Scientist: The target is a leucine-rich repeat domain-containing protein from an Altiarchaeales archaeon, and the binder is an antibody Fv.

Target sequence: MKTVSPDDARGLILSGKAPSGLHVEGYLYLHGCTSINSLPEGLHVGGYLYLVGCTSLKSLPEGMHVRGSLYLFKCTSLKRLPYSIHVGGSILCDPELIENLPYEDLPLYMGLKWDNQKTFDKRLEGAL

Starting design: VH: EVKLQESGPSLVKPSQTLSLTCSVTGDSISRRGWSWIRQFPGNRLEYMGFVSSSGLTHYNPSLKSRISITRDTSKNQYYLDLNSVTTEDTAVYYCANSPRGYWGQGTTVTVSS VL: DIELTQSPATLSVTPGNSVSISCRASQSLLRSTGKNLLFWYQQKSHESPRLLIKYASTLLSGIPSRFSGSGSGTDFTLSINSVETEDLAVYFCQQYYKLPLTFGGGTKLEIK

In silico complex, binder last:
């Protein structure tokens, strides 16, 4: 398992050649990458992960690990999160992402931190 | 009216796999999350694991790799497999959606040679 | 894991008297909405648990009004005013704040 720089990781992901278990040193900036429809399984990011405006991204991979915060603003095709996701900081996203998570899946996400925690907690209470 | 009913063997030998079925009526199992919860002699309750409406699972770390929860939406059933049992796994096993107050009647499983 | 500690383990009471059962959590169960994700169950002999109270203090429909719940954060109380003989049971608290879900050790209510 080899750690790569953010620029090398970006290149691998945009070219569709990123291997499973890719480990990125530091932050990973994929802002506005509308061509990305998936990320490699087991992606590990040592810092923050910026996916703002990744409008074709339909899912996040299982086993994804982000040591910092995860930015998901304007990920308009993203409908669900993997169970095994780890985020050391907060998930920052449009409220619509939280509102669109399947109601009965919400307990799986109780351990995550959200920039709009109140929106998540209200939905969780409605599910219980 | 949602009803849950556990079924499976009442006696399992040590080192074997305990396999139980929960049959659900009155709701589709794909619409809700469902748990297995067990109760030891002396009343202590333990959450074992959960399968979400999307089919995703969570397992109590205390059970680690011994537990598997699966489902068959066409039969409206979900299942518990607990590997490598010991006498410490003797308990009453419930299927449940505990926050909604849905519990099966429980099935007693004894692990003994 | 969130530990829930109930006290007392056993409680003996004459019908008509009132009782209180304590549940203490190892961390706060209070969510950002102001709700405590703490639930109370009654379990009679040879029965499955019956949900009495959601969110620390919300009494479920069909549960006698002599039952009530109070507390916030880490300290919670189930109260039964004017205990009746049918209240003979074990009472459990349960948190739904995070996985794994955990239960208190139970309080056995005996009727004299």
């Amino acid at each position: 398992m080899k750690t790569v720089s953010p620029d090398d990781a970006r290149g691998l992901i945009l070219s569709g050649k990123a291997p499973s278990g890719l480990h990125v040193e530091g932050y990973l900036y994929l802002h506005g990458c509308t061509s990305i429809n998936s990320l490699p399984e087991g992606l590990h990011v040592g810092g923050y992960l910026y996916l703002v405006g990744c409008t074709s991204l339909k899912s996040l991979p299982e086993g994804m690990h982000v040591r910092g915060s995860l930015y998901l603003f304007k990920c308009t095709s993203l409908k669900r999160l993997p169970y095994s996701i780890h985020v050391g900081g907060s998930i920052l996203c449009d409220p619509e992402l939280i509102e669109n998570l399947p109601y009965e899946d919400l307990p799986l996400y109780m351990g995550l931190k959200w920039d709009n925690q109140k929106t998540f907690d209200k939905r969780l209470e409605g599910a219980l | 009216e949602v009803k849950l009913q556990e079924s499976g063997p009442s006696l399992v030998k040590p080192s074997q796999t305990l396999s139980l079925t929960c049959s659900v009526t009155g709701d589709s199992i794909s619409r809700r999350g469902w748990s297995w919860i067990r109760q030891f002699p002396g009343n202590r309750l333990e959450y074992m694991g959960f399968v979400s409406s999307s089919g995703l699972t969570h397992y109590n770390p205390s059970l680690k790799s011994r537990i598997s929860i699966t489902r068959d939406t066409s039969k409206n059933q979900y299942y518990l497999d607990l590997n490598s049992v010991t006498t410490e796994d003797t308990a009453v096993y419930y299927c449940a959606n505990s926050p909604r107050g849905y519990w099966g009647q429980g099935t007693t499983v004894t692990v003994s040679s | 894991d969130i530990e829930l500690t109930q006290s007392p383990a056993t409680l003996s009471v004459t019908p008509g008297n009132s009782v209180s059962i304590s549940c203490r959590a190892s961390q706060s169960l209070l969510r950002s909405t102001g709700k405590n994700l703490l639930f109370w169950y009654q379990q009679k002999s040879h029965e499955s648990p019956r949900l009495l109270i959601k969110y620390a203090s919300t009494l479920l429909s069909g549960i006698p009004s002599r039952f009530s719940g109070s507390g916030s954060g880490t300290d919670f109380t189930l109260s039964i005013n004017s205990v009746e003989t049918e209240d003979l049971a074990v009472y459990f608290c349960q948190q739904y704040y995070k996985l794994p879900l955990t239960f208190g050790g139970g309080t056995k209510l005996e009727i004299k």

How does it sit?

Colleague: Every structure and outcome here comes from computation, not measurement. Numbering runs sequentially along each chain, and HC or LC marks the antibody's heavy or light chain.

The Fv covers a largely helical patch near the target's C-terminus. HC Arg32 and HC Arg100 form salt bridges with target Glu104, while CDR-H2 serines hydrogen-bond to target Asp105. HC Phe50, HC Leu56, LC Tyr96 and LC Leu99 cover a hydrophobic stretch made of target Pro107, Leu108 and Met110. CDR-L1 engages target Asp121 and Glu125.

Scientist: Is predicted binding gained or reduced with LC Tyr97→Trp?

Colleague: Neither; it's about unchanged. This CDR-L3 tyrosine only grazes target Met110, and the larger tryptophan does no more. We keep the starting design as the incumbent, our best so far.

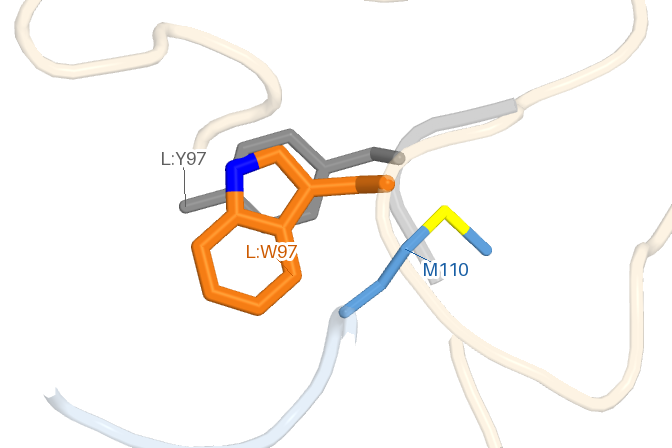
LC Tyr97→Trp beside target Met110, with the old side chain gray, the new one orange and target residues blue. Dashes in these pictures mark polar contacts in a single prediction; a bond that most other predictions lack is treated as absent in the text.

Scientist: Characterise the modelled outcome of HC Thr57→Ile.

Colleague: Essentially unchanged binding. Threonine brushes target Tyr83 and Leu108 from CDR-H2, and isoleucine brushes only Tyr83. The position seems too peripheral for extra hydrophobicity to pay, so threonine stays.

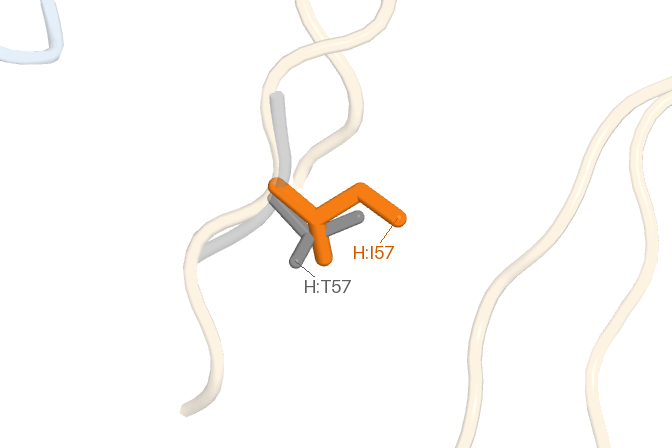
HC Thr57→Ile, with no target residue near enough to draw.

Scientist: Next door, is computed binding increased, decreased or unchanged by HC Leu56→Asn?

Colleague: About unchanged. Leucine rests on target Leu108, whereas asparagine packs against target Tyr83 and hydrogen-bonds to it. Meanwhile, HC His58 loses its packing on that tyrosine, and LC Lys54 its hydrogen bond to the backbone of target Leu128. Gains and losses may cancel, and the incumbent stands.

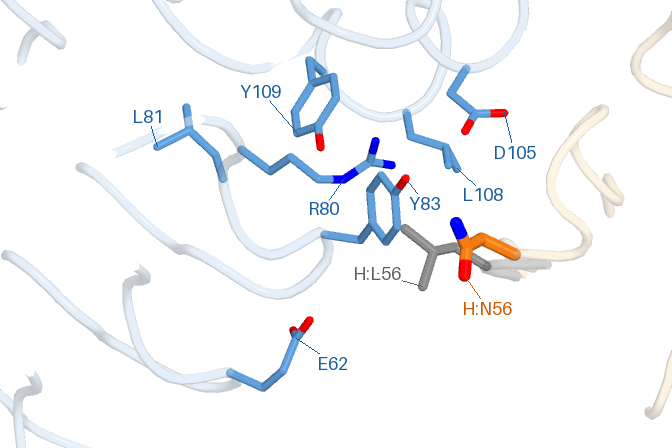
HC Leu56→Asn among target residues including Arg80, Tyr83, Asp105 and Leu108.

Scientist: Give me a call on LC Tyr96→Phe: keep, cut or indifferent?

Colleague: Indifferent; predicted binding is flat. Either ring packs from CDR-L3 against target Pro107, Met110 and Leu128, suggesting that the hydroxyl adds little. We stay with tyrosine.

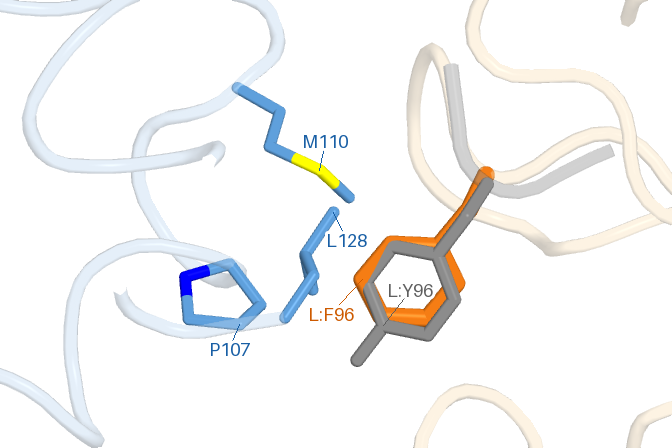
LC Tyr96→Phe with target Pro107, Met110 and Leu128.

Scientist: Describe the change in predicted affinity from HC Tyr59→Met.

Colleague: Predicted affinity holds steady. Neither side chain has a persistent target contact from this part of CDR-H2, and the replacement isn't carried forward.

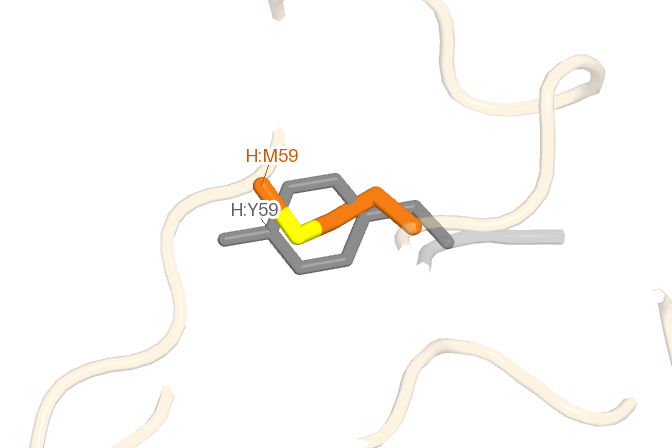
HC Tyr59→Met, with no target residue close enough to appear.

Scientist: Compared with the incumbent, does the LC Arg31→Lys/LC Lys54→Met mutant have improved predicted binding?

Colleague: No, it declines sharply. In the incumbent, LC Arg31 of CDR-L1 forms a salt bridge with target Asp121 and hydrogen-bonds to the backbone of target Met110. LC Lys54, in the framework, bonds to the backbone of target Leu128. The mutant has no reliable placement, so its contacts can't be read, and we drop it. Lysine keeps arginine's charge but has less reach and fewer hydrogen-bond donors, and methionine can't supply lysine's bond. Either could matter.

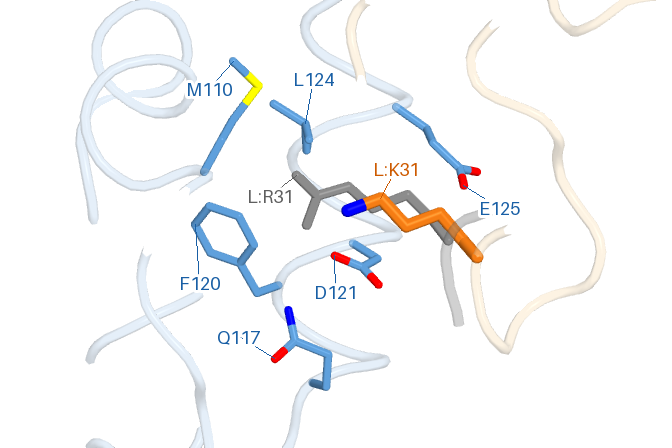
LC Arg31→Lys, overlaid on the earlier design's pose, near target Met110, Asp121 and Glu125.

Scientist: And with LC Arg31→Lys/LC Lys54→Tyr, is modelled binding gained or reduced?

Colleague: Greatly reduced, again without a trustworthy pose, so the incumbent remains. The same bonds to target Asp121, Met110 and Leu128 are at stake. I suspect the arginine's loss, since the LC Lys54 bond disappears harmlessly in the HC Leu56→Asn mutant. But both double mutants remove both original residues, so neither isolates the cause.

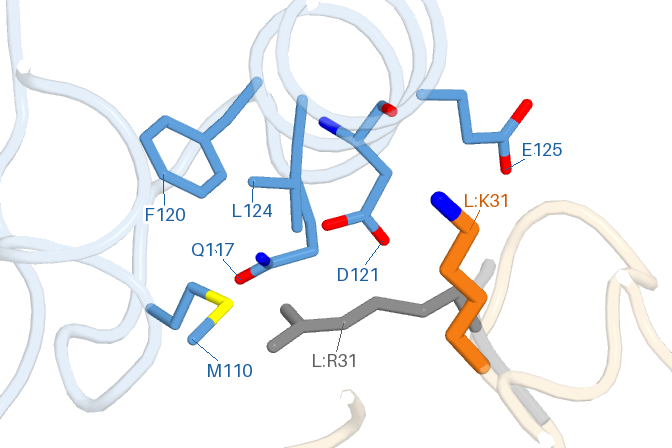
LC Arg31→Lys from this mutant, laid onto the earlier pose, with target residues including Met110 and Asp121.

Scientist: How would you characterise the predicted outcome of HC Leu56→Val?

Colleague: Much the same binding. Valine retains leucine's packing on target Leu108 and adds target Tyr83, but HC His58 again loses its contact with that tyrosine. It looks like an even trade, so we don't adopt it.

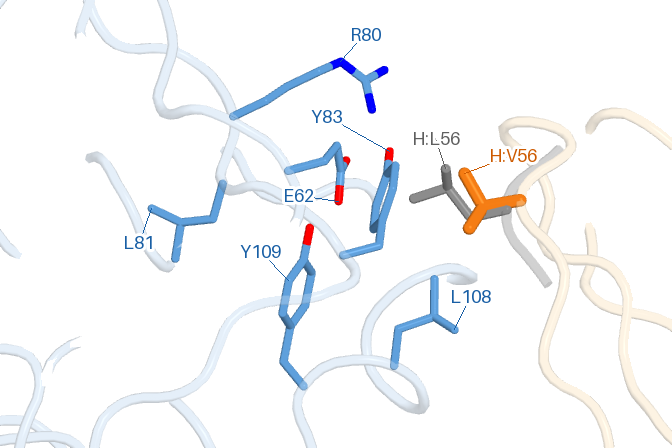
HC Leu56→Val near target Arg80, Tyr83, Leu108 and Tyr109.

Scientist: Classify the computed effect on binding of HC Pro99→Ser/LC Leu99→Phe.

Colleague: Increased, and this mutant becomes the incumbent. In CDR-H3, serine packs on target Leu128 just as proline does. In CDR-L3, leucine reaches only target Met110, while phenylalanine spans Pro107, Leu108 and Met110. HC His58 gives up its packing on target Tyr83. Broader cover of the hydrophobic stretch is a plausible explanation, but serine may also alter its loop's flexibility, and the credit can't be divided.

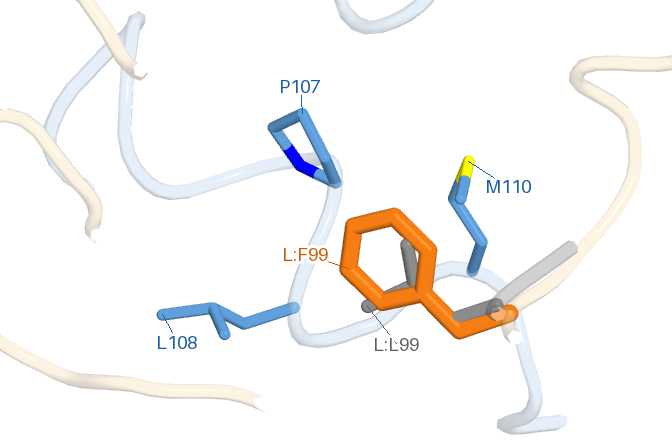
LC Leu99→Phe with target Pro107, Leu108 and Met110.

Scientist: Keep, cut or indifferent on HC Arg100→Glu?

Colleague: Cut; predicted binding worsens greatly. This CDR-H3 arginine forms a salt bridge with target Glu104, hydrogen-bonds to the backbone of target Ala127 and packs on target Leu128. Glutamate sustains no contact, and HC Ser54 also loses its backbone bond to target Asp105. A carboxylate can't donate arginine's hydrogen bonds and is probably repelled by this acidic surface.

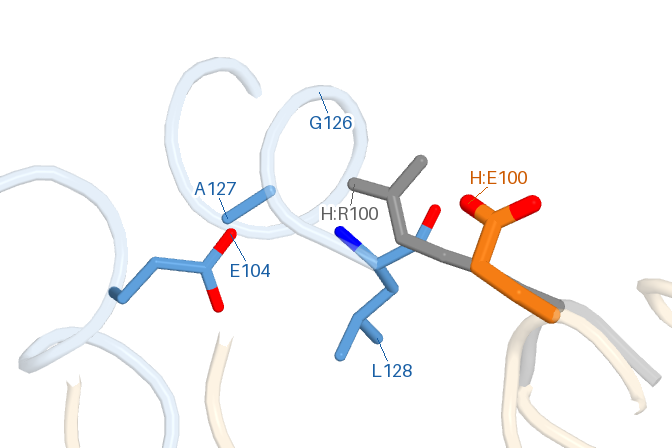
HC Arg100→Glu with target Glu104, Gly126, Ala127 and Leu128.

Scientist: What happens to predicted affinity with HC Arg31→Lys?

Colleague: It stays about level. This arginine is in CDR-H1 and only skims target Glu104, as does lysine. With the charge preserved and so little contact, there seems little to change. We retain arginine.

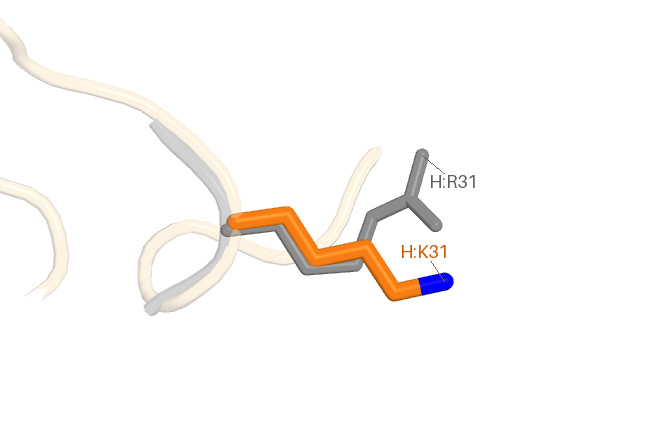
HC Arg31→Lys, with no target residue within drawing range.

Scientist: Does HC Phe50→Met/HC Ser54→Met improve on the incumbent's modelled binding?

Colleague: No, it declines, and we discard both CDR-H2 replacements. HC Phe50 packs on target Pro107 and Leu108, but methionine there scarcely reaches Leu108. HC Met54 packs on target Pro102 and Asp105 and keeps the backbone bond to Asp105, but lacks serine's side-chain bond. Elsewhere, HC Ser53 swaps packing on target Glu104 for a backbone bond to Asp105, and LC Leu37 picks up target Leu128. Losing the ring, the hydroxyl or both may outweigh those gains.

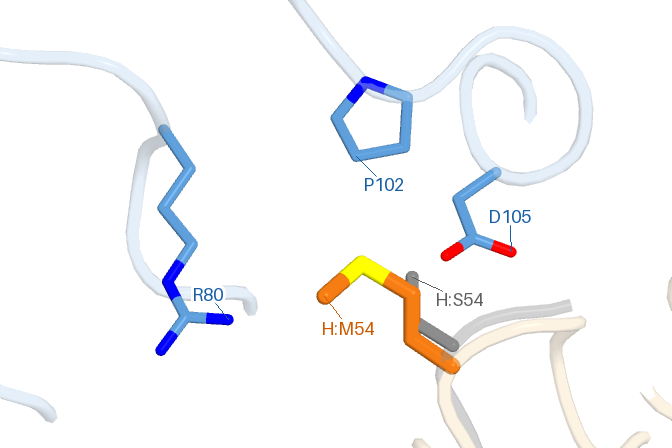
HC Ser54→Met near target Arg80, Pro102 and Asp105.

Scientist: Is predicted binding gained or reduced with HC Leu56→Gly?

Colleague: Gained, giving us a new incumbent. Leucine by now packs on target Tyr83 and Leu108, and glycine hardly meets either. However, HC Ser54 now packs on Tyr83 and hydrogen-bonds to it through its own backbone. Glycine may give the loop room or flexibility to settle there. Asparagine and valine, neutral in the starting design, still carry side chains that would limit that freedom.

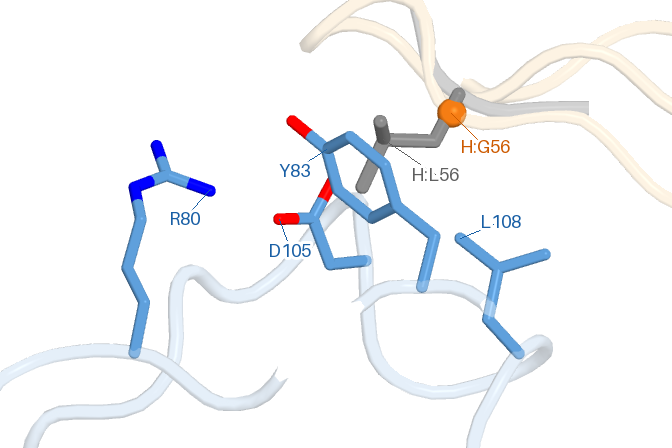
HC Leu56→Gly with target Arg80, Tyr83, Asp105 and Leu108.

Scientist: Characterise the computed outcome of HC Ser53→Gly.

Colleague: Improved binding, so we carry it forward. Serine packs against target Glu104, whereas glycine makes a backbone-to-backbone hydrogen bond with it. Removing the side chain probably lets CDR-H2 approach at a better angle.

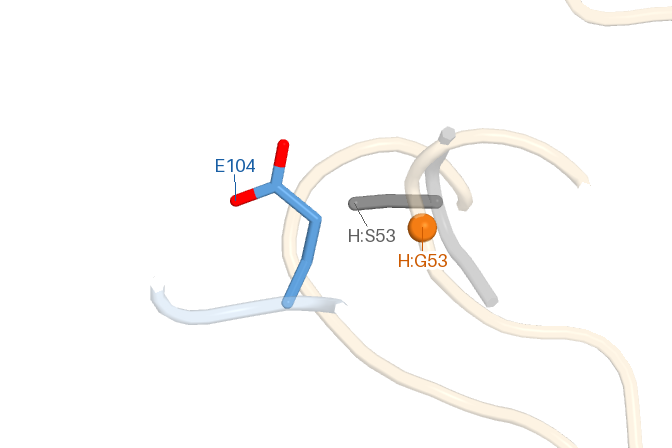
HC Ser53→Gly beside target Glu104.

Scientist: Which design is best overall?

Colleague: The one carrying HC Ser53→Gly/HC Leu56→Gly/HC Pro99→Ser/LC Leu99→Phe. Its predicted binding is far better than the starting design's, and its interface is modelled with confidence.

Final design: VH: EVKLQESGPSLVKPSQTLSLTCSVTGDSISRRGWSWIRQFPGNRLEYMGFVSGSGGTHYNPSLKSRISITRDTSKNQYYLDLNSVTTEDTAVYYCANSSRGYWGQGTTVTVSS VL: DIELTQSPATLSVTPGNSVSISCRASQSLLRSTGKNLLFWYQQKSHESPRLLIKYASTLLSGIPSRFSGSGSGTDFTLSINSVETEDLAVYFCQQYYKFPLTFGGGTKLEIK

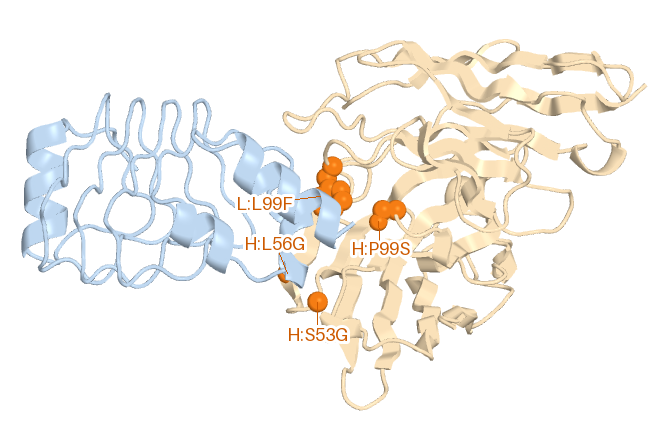
The whole final complex, with the target pale blue, the binder pale orange and side chains that differ from the start as orange spheres.

Scientist: So what does this target want from a binder?

Colleague: The predictions favor aromatic cover over its hydrophobic residues, with HC Phe50, LC Tyr96 and LC Phe99 sharing target Pro107, Leu108, Met110 and Leu128. Phenylalanine serves equally at LC 96, and LC Phe99 is supported only together with HC Ser99.

They also favor a compact CDR-H2, with glycines at HC 53 and 56, and serines at HC 52 and 54 bonding to target Asp105. The target's other acidic residues suit hydrogen-bond donors: LC Arg31 and LC Ser32 for Asp121, and LC Thr33 for Glu125, whose backbone bonds to LC Tyr55. HC Arg100 still holds target Ala127 and Leu128 in the final design, though its salt bridge to Glu104 is gone.

The predictions argue against an acidic residue at HC 100, replacing LC Arg31 and LC Lys54 together, and paired methionines at HC 50 and 54. The replacements at the fringe, at HC 31, 57 and 59 and LC 97, offer no expected gain.